Researcher: The target is an alpha-D-phosphohexomutase alpha/beta/alpha domain-containing protein from an Acidobacteriota bacterium: MNIPIKFGTDGWRGVIADTFTFENVRYAAQATAEYFKTVEKTERAVFIGFDVRFQSSKFAHAAAEVFAGNGFRVVMMDRPYPTPYVSFEVRRRKFAGGIMITASHNPAIFNGFKVKAHFGGSATPAITAKIEEKIRGQTGEFPFFELPKKGIHPDHRAGEILQRAYEVAGRLGSDFKVQTEDRG

The starting design is a 91-residue minibinder: GDEEFQFFFALMDVENEKDLNKIKKKLKKIMRSMKKYMKKVRSKVSEKQRKNYAQIDILLNFFIKKINGLDKEQIKELIDVLFDLDKLIFQ

A model of the two together, with the target as the first chain:
């Protein structure tokens, strides 16, 4: 049985409700999770983002459930952001990789599943070939873990952002420390 | 709005630049633009967000003051902070 998922240079794309279905997103996520388990010197974690296209957040959540079922820590965007944001966060956080649900410039009936490698770039042809091989090895059934709403880890919170920014400011100049310690 | 990603893309452009002095010049321009944006939209955002803006403004003023003396690794650290502050500005 062949699962109709094939990655191009811009990831896997399909027509929503035709080939780009929740079931097929889960197959792509499972194969990608199996690949990410092989990536060394990274945290076993994935950063997942989505754009404003129809159902993008729900497709992203479906992928998140599969990654969680594979033992990954999942950090998910709390709103739509551009694709380069996923690349940036994967690299900065040293995650095993990232997923972006988007079809860029394609007509609105399309959506897509883009894989970002641990180095922050798009998955290379060698990487996508490995993922496609794992898809071909699937029997169409695999466990996935429903991710409770509270299990979604938001990108950042305001307090965390400000605290880190103040810490950096203090390292960049001793004359800042008085302002940051008024209490926080 | 359409302005929501302007700073993110500007910061991404800086990461492609290799000349430290050009990086510093671009970063100063971005930080000044962030300050201008916050001042422009201040009346349209929540009281909680205005408190965040006050803190960000303090930080940006300090970073603008220090940037010319920063080395390459400190500039990388500043860039990471600016990506985070951009997210908070549009939260």
């Amino acid at each position: 049985m062949n699962i109709p998922i094939k990655f191009g240079t811009d990831g896997w794309r399909g027509v929503i409700a035709d080939t780009f279905t929740f079931e097929n997103v889960r197959y792509a996520a499972q194969a990608t999770a199996e690949y990410f388990k092989t990536v060394e010197k990274t945290e076993r974690a994935v950063f997942i983002g989505f754009d404003v296209r129809f159902q993008s957040s729900k497709f992203a959540h479906a992928a998140a459930e599969v990654f969680a079922g594979n033992g990954f820590r999942v950090v998910m965007m709390d709103r739509p952001y551009p694709t380069p944001y996923v690349s940036f966060e994967v690299r900065r956080r040293k995650f095993a990789g990232g997923i972006m649900i988007t079809a860029s410039h394609n007509p609105a009936i399309f959506n897509g599943f883009k894989v970002k490698a641990h180095f922050g770039g798009s998955a290379t042809p060698a990487i996508t070939a490995k993922i496609e091989e794992k898809i071909r090895g699937q029997t169409g059934e695999f466990p996935f873990f429903e991710l409770p709403k509270k299990g979604i880890h938001p990108d950042h919170r305001a307090g965390e952002i400000l605290q880190r920014a103040y810490e950096v400011a203090g390292r960049l100049g001793s004359d800042f420390k008085v302002q940051t310690e008024d209490r926080g | 709005g359409d302005e929501e990603f302007q700073f993110f893309f500007a910061l991404m452009d800086v990461e492609n630049e290799k000349d430290l002095n050009k990086i510093k010049k671009k970063l100063k321009k971005i930080m000044r633009s962030m300050k201008k944006y916050m001042k422009k939209v201040r009346s349209k955002v929540s009281e909680k967000q205005r408190k965040n803006y006050a803190q960000i403004d303090i930080l940006l003023n300090f970073f603008i003051k220090k940037i010319n003396g920063l080395d390459k690794e400190q500039i990388k650290e500043l860039i990471d902070v600016l990506f985070d502050l951009d997210k908070l500005i549009f939260q």

How does it sit?

Modeller: Binder helix 1 lays Phe5, Phe8 and Phe9 against the target's Tyr81–Tyr85 stretch. Helices 3 and 4 cover the target from Ala158 to Phe176, using Leu59, Phe62, Phe63, Val81 and Leu88. Binder Glu4, Glu15, Glu77 and Asp84 pair with target arginines. All structures and effects here come from comparing computed predictions, with nothing measured.

Researcher: What does Gln91→Arg do at the binder's C-terminus?

Modeller: The modelled interface is essentially unchanged. Glutamine only grazes the target, whereas arginine hydrogen-bonds to the backbone of target His156 and lies against Arg157. Binder Lys87 loses its packing on His156, perhaps offsetting the gain. The starting design remains the incumbent, the best so far.

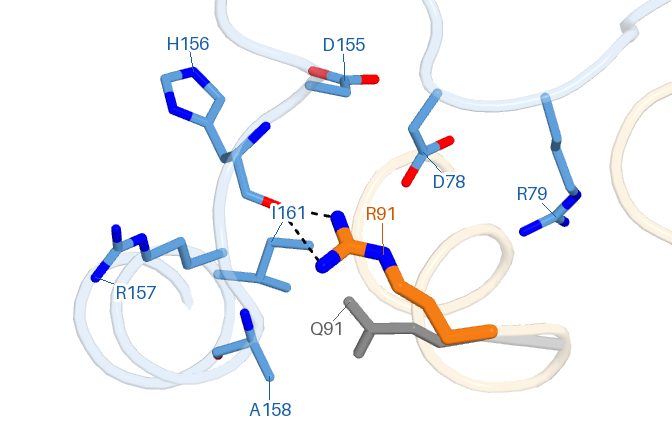
Gln91→Arg near target His156 and Arg157, with the old side chain gray, the new one orange and target residues blue. Only one of the repeated predictions is pictured each time, with dashes for its possible hydrogen bonds; the description keeps to bonds found in a majority of the models.

Researcher: And Phe9→Trp, Ile58→Arg and Asp86→Asn together?

Modeller: The modelled interface improves, making this variant the incumbent. The larger Trp9 ring keeps target Pro82 and also reaches Pro84. Arg58 trades isoleucine's packing on target Phe176 for contact with Gln179 and a hydrogen bond to the Lys177 backbone. Asn86 hydrogen-bonds to target Tyr81, which binder Glu4 and Phe8 now engage too. Any of the three mutations could be responsible.

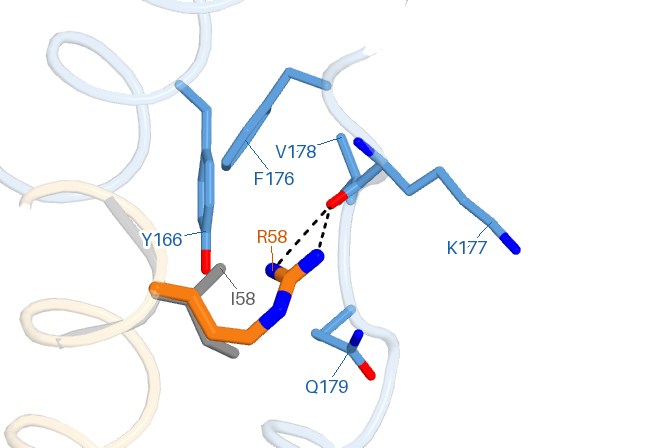
Ile58→Arg beside target Phe176, Lys177 and Gln179.

Researcher: How about Gln55→Trp with Lys87→Thr?

Modeller: The modelled interface deteriorates sharply, and no reliable placement of the binder emerges. In the incumbent, Gln55 rests on target Leu162 and hydrogen-bonds to Tyr166, while Lys87 runs along target Tyr81 and Tyr85 and forms salt bridges with Asp78 and Asp155. Tryptophan may be too bulky or threonine too short, but there are no trustworthy new contacts to judge by.

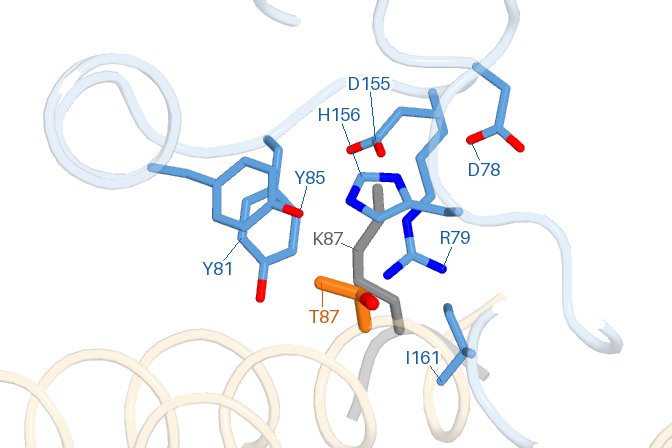
Lys87→Thr among target Asp78, Tyr81, Tyr85 and Asp155.

Researcher: What happens with Leu59→Asp and Phe83→Tyr?

Modeller: There is a large deterioration in the modelled interface. Leu59 nestles against target Ala165, Tyr166 and Phe176; aspartate hardly reaches them, and binder Gln55 loses Tyr166 too. Tyr83 meets target Phe88 as phenylalanine does. The likelier cause is putting a charge, which needs water or a polar partner, against a hydrophobic patch.

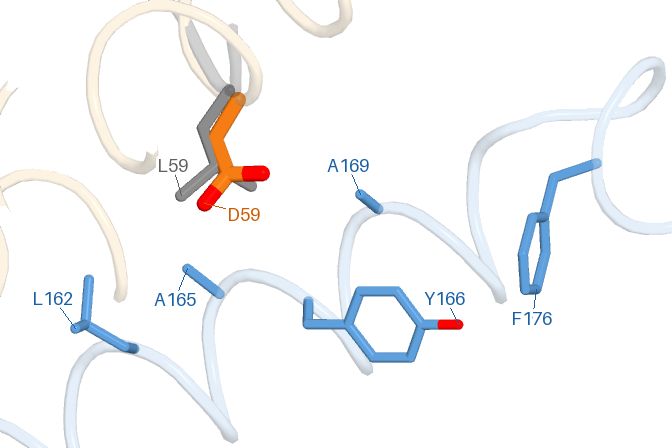
Leu59→Asp facing target Ala165, Tyr166 and Phe176.

Researcher: What about Phe8→Met alone?

Modeller: The modelled interface deteriorates markedly. Phe8 spans target Tyr81, Pro82, Pro84 and Tyr85, while methionine retains only Pro82 and Tyr85. A broad, flat ring seems to cover these prolines and tyrosines in a way a slim chain cannot.

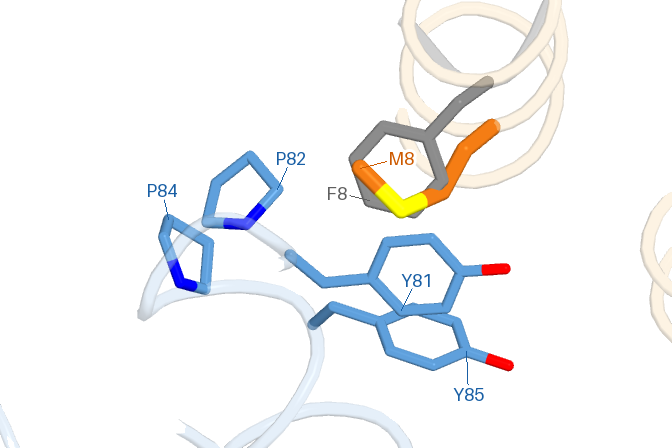
Phe8→Met against target Tyr81, Pro82, Pro84 and Tyr85.

Researcher: And Val81→Thr with Lys87→Gly?

Modeller: With this pair the modelled interface deteriorates greatly. Threonine, shaped like valine but polar, keeps target Ala165 and loses Val168. Glycine preserves the backbone hydrogen bond to target Arg79 but gives up lysine's salt bridges and tyrosine packing, and it tends to destabilize helices. Either mutation could be costly.

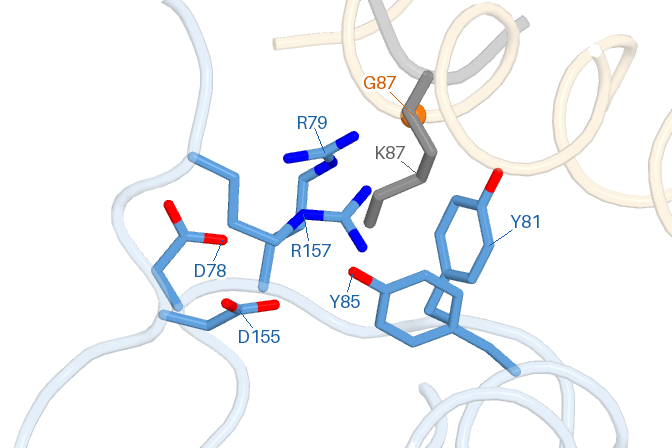
Lys87→Gly near target Asp78, Arg79, Tyr81, Tyr85 and Asp155.

Researcher: How does Phe5→Met fare?

Modeller: It improves the modelled interface and is carried into the incumbent. Methionine touches target Tyr81 and Pro82, just as phenylalanine does, so the contacts don't explain the gain. A flexible chain may simply settle better here, although the same swap is costly a helical turn away at binder position 8.

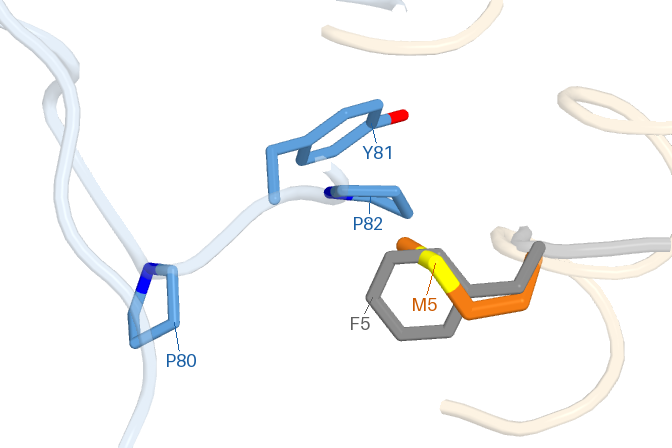
Phe5→Met beside target Tyr81 and Pro82.

Researcher: What comes of Ala54→Tyr, Phe63→Asp and Asp84→Trp?

Modeller: The modelled interface deteriorates heavily. Binder position 54 has no lasting contact either way. Phe63 covers target Ala169 and Leu172, and aspartate abandons both. Trp84 lies against target Phe88, Arg92, Ile161 and Arg164, but cannot reproduce Asp84's salt bridges to those arginines. Lost hydrophobic cover and lost charge pairing are both plausible causes.

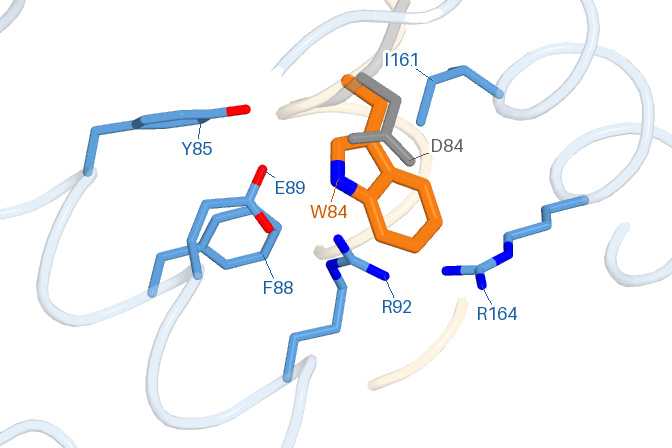
Asp84→Trp among target Phe88, Arg92, Ile161 and Arg164.

Researcher: And Glu47→Met, Phe62→Ile and Phe90→Leu?

Modeller: Together they make the modelled interface deteriorate substantially. Phe62 lies across target Ala169 and the Leu172–Phe176 stretch, whereas isoleucine only brushes Ala169. Binder position 47 stays clear of the target, and position 90 is marginal with either residue. The binder also shifts, pulling Glu4 and Met5 off target Tyr81. Isoleucine may give up the ring's contacts without offering a substitute, though its effect isn't isolated.

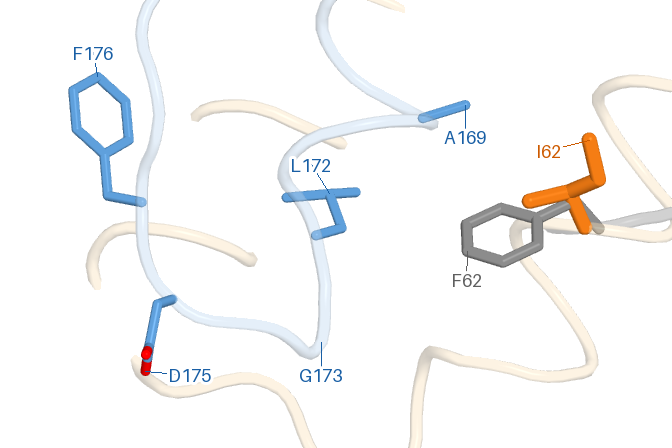
Phe62→Ile near target Ala169, Leu172, Gly173, Asp175 and Phe176.

Researcher: What do Leu59→Met and Leu88→Tyr do?

Modeller: The modelled interface deteriorates severely. Met59 still meets target Ala165, Tyr166 and Phe176, and Tyr88 still meets Ala158, Ile161 and Leu162. Binder Gln55 slips off target Leu162, but that hardly accounts for so large a drop. Leucine's shape may matter at one or both positions.

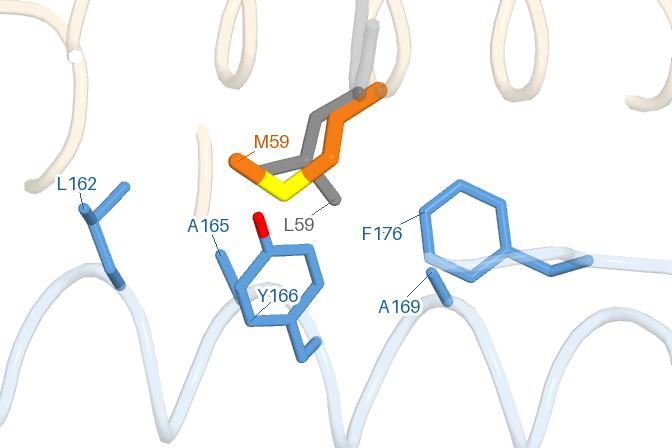
Leu59→Met against target Ala165, Tyr166 and Phe176.

Researcher: How about Glu4→Asp, Gln55→Glu and Arg58→Ala?

Modeller: A steep deterioration of the modelled interface follows. The shorter Asp4 keeps the salt bridge to target Arg79 but loses both hydrogen bond and packing with Tyr81. Glu55 keeps target Leu162 and loses Tyr166, perhaps because it lacks glutamine's donor group. Arg58 makes only glancing contact in this incumbent, and alanine makes none that lasts. The lost tyrosine contacts look the likelier cause.

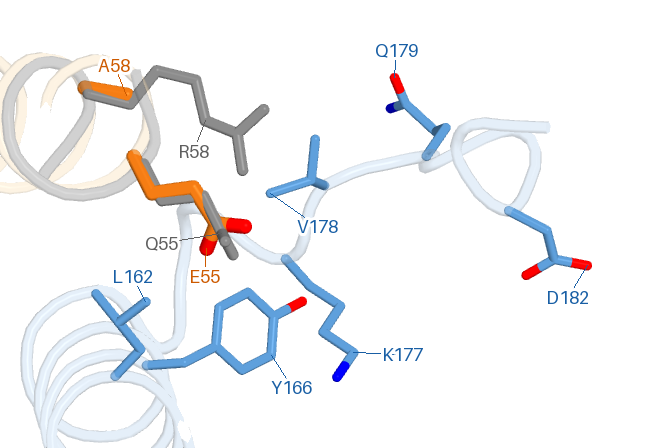
Gln55→Glu and Arg58→Ala near target Leu162, Tyr166, Lys177 and Gln179.

Researcher: And Arg42→Tyr, Asp80→Gln and Phe83→Ile?

Modeller: The modelled interface holds about level, so the incumbent stays. Binder position 42 doesn't engage the target before or after. Gln80 keeps target Phe88 but loses Arg92, while Ile83 keeps Phe88 and adds Tyr85. These changes may cancel, and position 83 apparently can do without a ring.

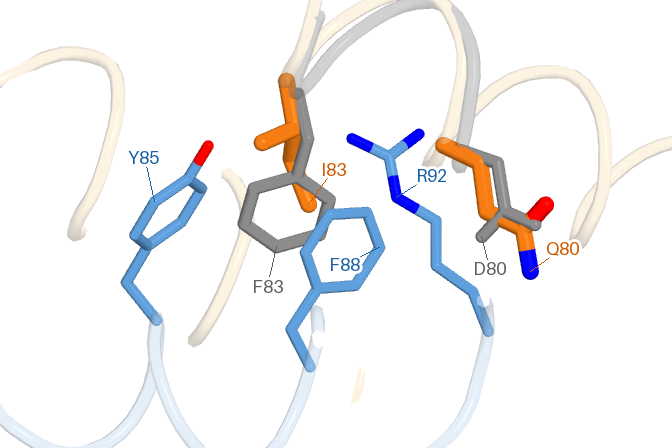
Asp80→Gln and Phe83→Ile beside target Tyr85, Phe88 and Arg92.

Researcher: What if Glu4→Asp comes with Asp84→Asn?

Modeller: The modelled interface deteriorates by a wide margin. Asp4 again loses target Tyr81, and binder Phe8 comes off Tyr81 and Pro82. Asn84 keeps target Ile161, but a neutral hydrogen bond to Arg92 replaces the salt bridges with Arg92 and Arg164. As with Trp84, this suggests the negative charge is useful despite target Glu89 nearby, though Asp4 could account for the drop.

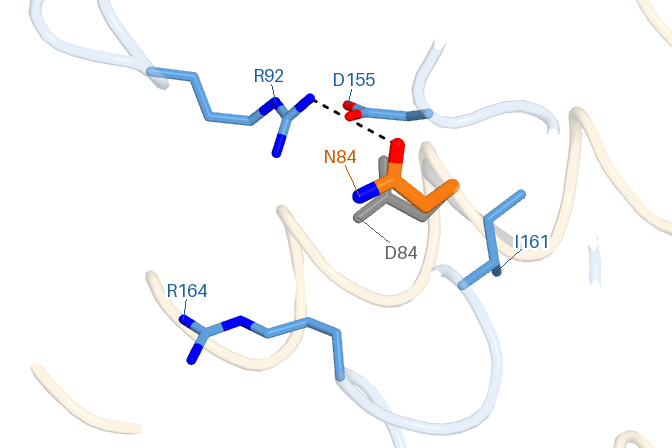
Asp84→Asn near target Arg92, Ile161 and Arg164.

Researcher: And Glu77→Asp with Asn86→Lys?

Modeller: Here the modelled interface deteriorates, plainly but less drastically. Asp77 retains the salt bridge to target Arg171, and Lys86 hydrogen-bonds to target Tyr81, which Asn86 now only skims. The contacts offer no explanation for the decline.

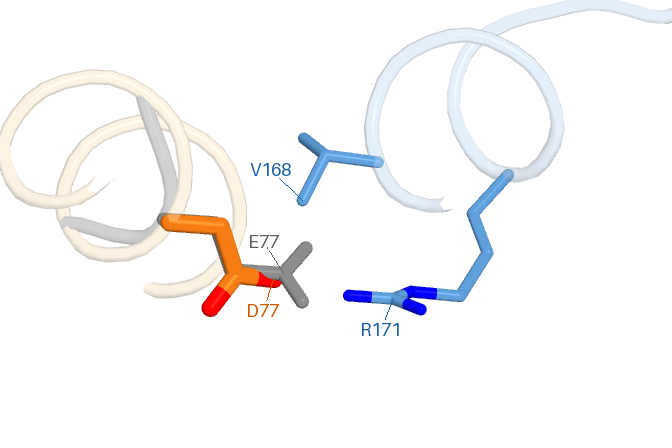
Glu77→Asp beside target Val168 and Arg171.

Researcher: What do Phe62→Asp and Phe83→Met give?

Modeller: An improvement in the modelled interface, and both join the incumbent. Asp62 sheds most of the ring's packing but keeps target Phe176 and hydrogen-bonds to Ser174, even as binder Lys65 and Lys66 lose their salt bridges to target Asp175. Unlike isoleucine, aspartate can offer this loop a polar partner. Met83 adds target Tyr85 to Phe88. Ile83 does likewise in a variant with no net gain, which hints at Asp62, but neither mutation is isolated.

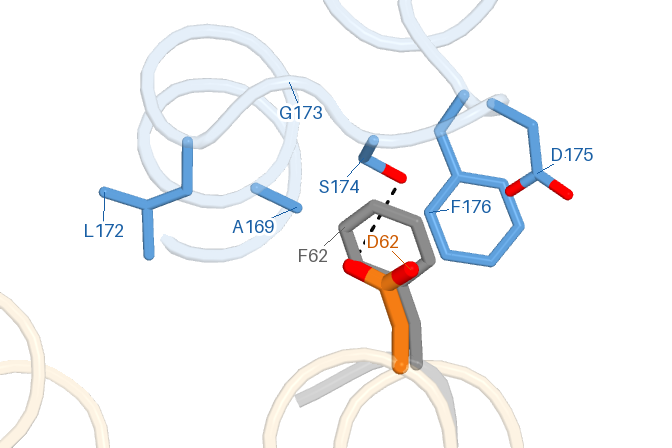
Phe62→Asp beside target Ser174, Asp175 and Phe176.

Researcher: Which design is best overall?

Modeller: This incumbent, which carries Phe5→Met, Phe9→Trp, Ile58→Arg, Phe62→Asp, Phe83→Met and Asp86→Asn. Its interface is confidently predicted and greatly improved over the start. Its sequence is: GDEEMQFFWALMDVENEKDLNKIKKKLKKIMRSMKKYMKKVRSKVSEKQRKNYAQIDRLLNDFIKKINGLDKEQIKELIDVLMDLNKLIFQ

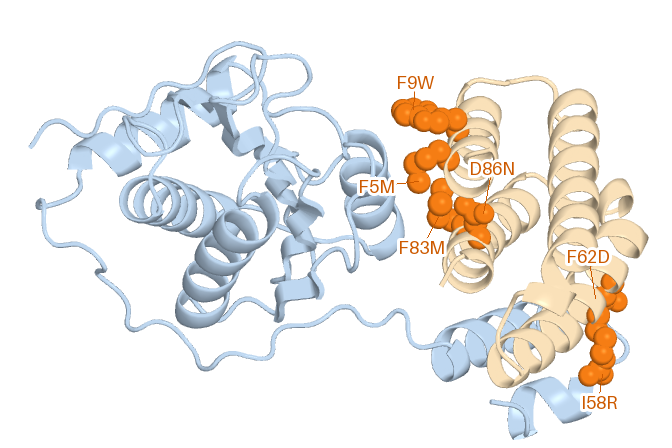
The final complex, with the target pale blue, the binder pale orange and side chains that differ from the start as orange spheres.

Researcher: So what does this target want from a binder?

Modeller: The predictions favor an aromatic ring at binder position 8 over the target's Tyr81–Tyr85 stretch, with flexible methionine at 5. These preferences rest on single mutations; the others are inferred from combinations.

On the target helix from Ala158 to Leu172, they favor hydrophobic cover from binder Leu59, Phe63, Val81 and Leu88, with Gln55 hydrogen-bonding to target Tyr166. Among charged residues, binder Glu4 reaches both target Arg79 and Tyr81, Asp84 pairs with Arg92 and Arg164, Glu77 with Arg171, and the long Lys87 crosses the tyrosines to Asp78. The best design also has tryptophan at 9 over the target prolines, methionine at 83 against Phe88, and aspartate at 62 beside Ser174.

The predictions argue against charged or polar residues at binder positions 59, 63 and 81, shortening Glu4 or Lys87, neutralizing Asp84, and assuming that another side chain will serve just because it touches the same target residues.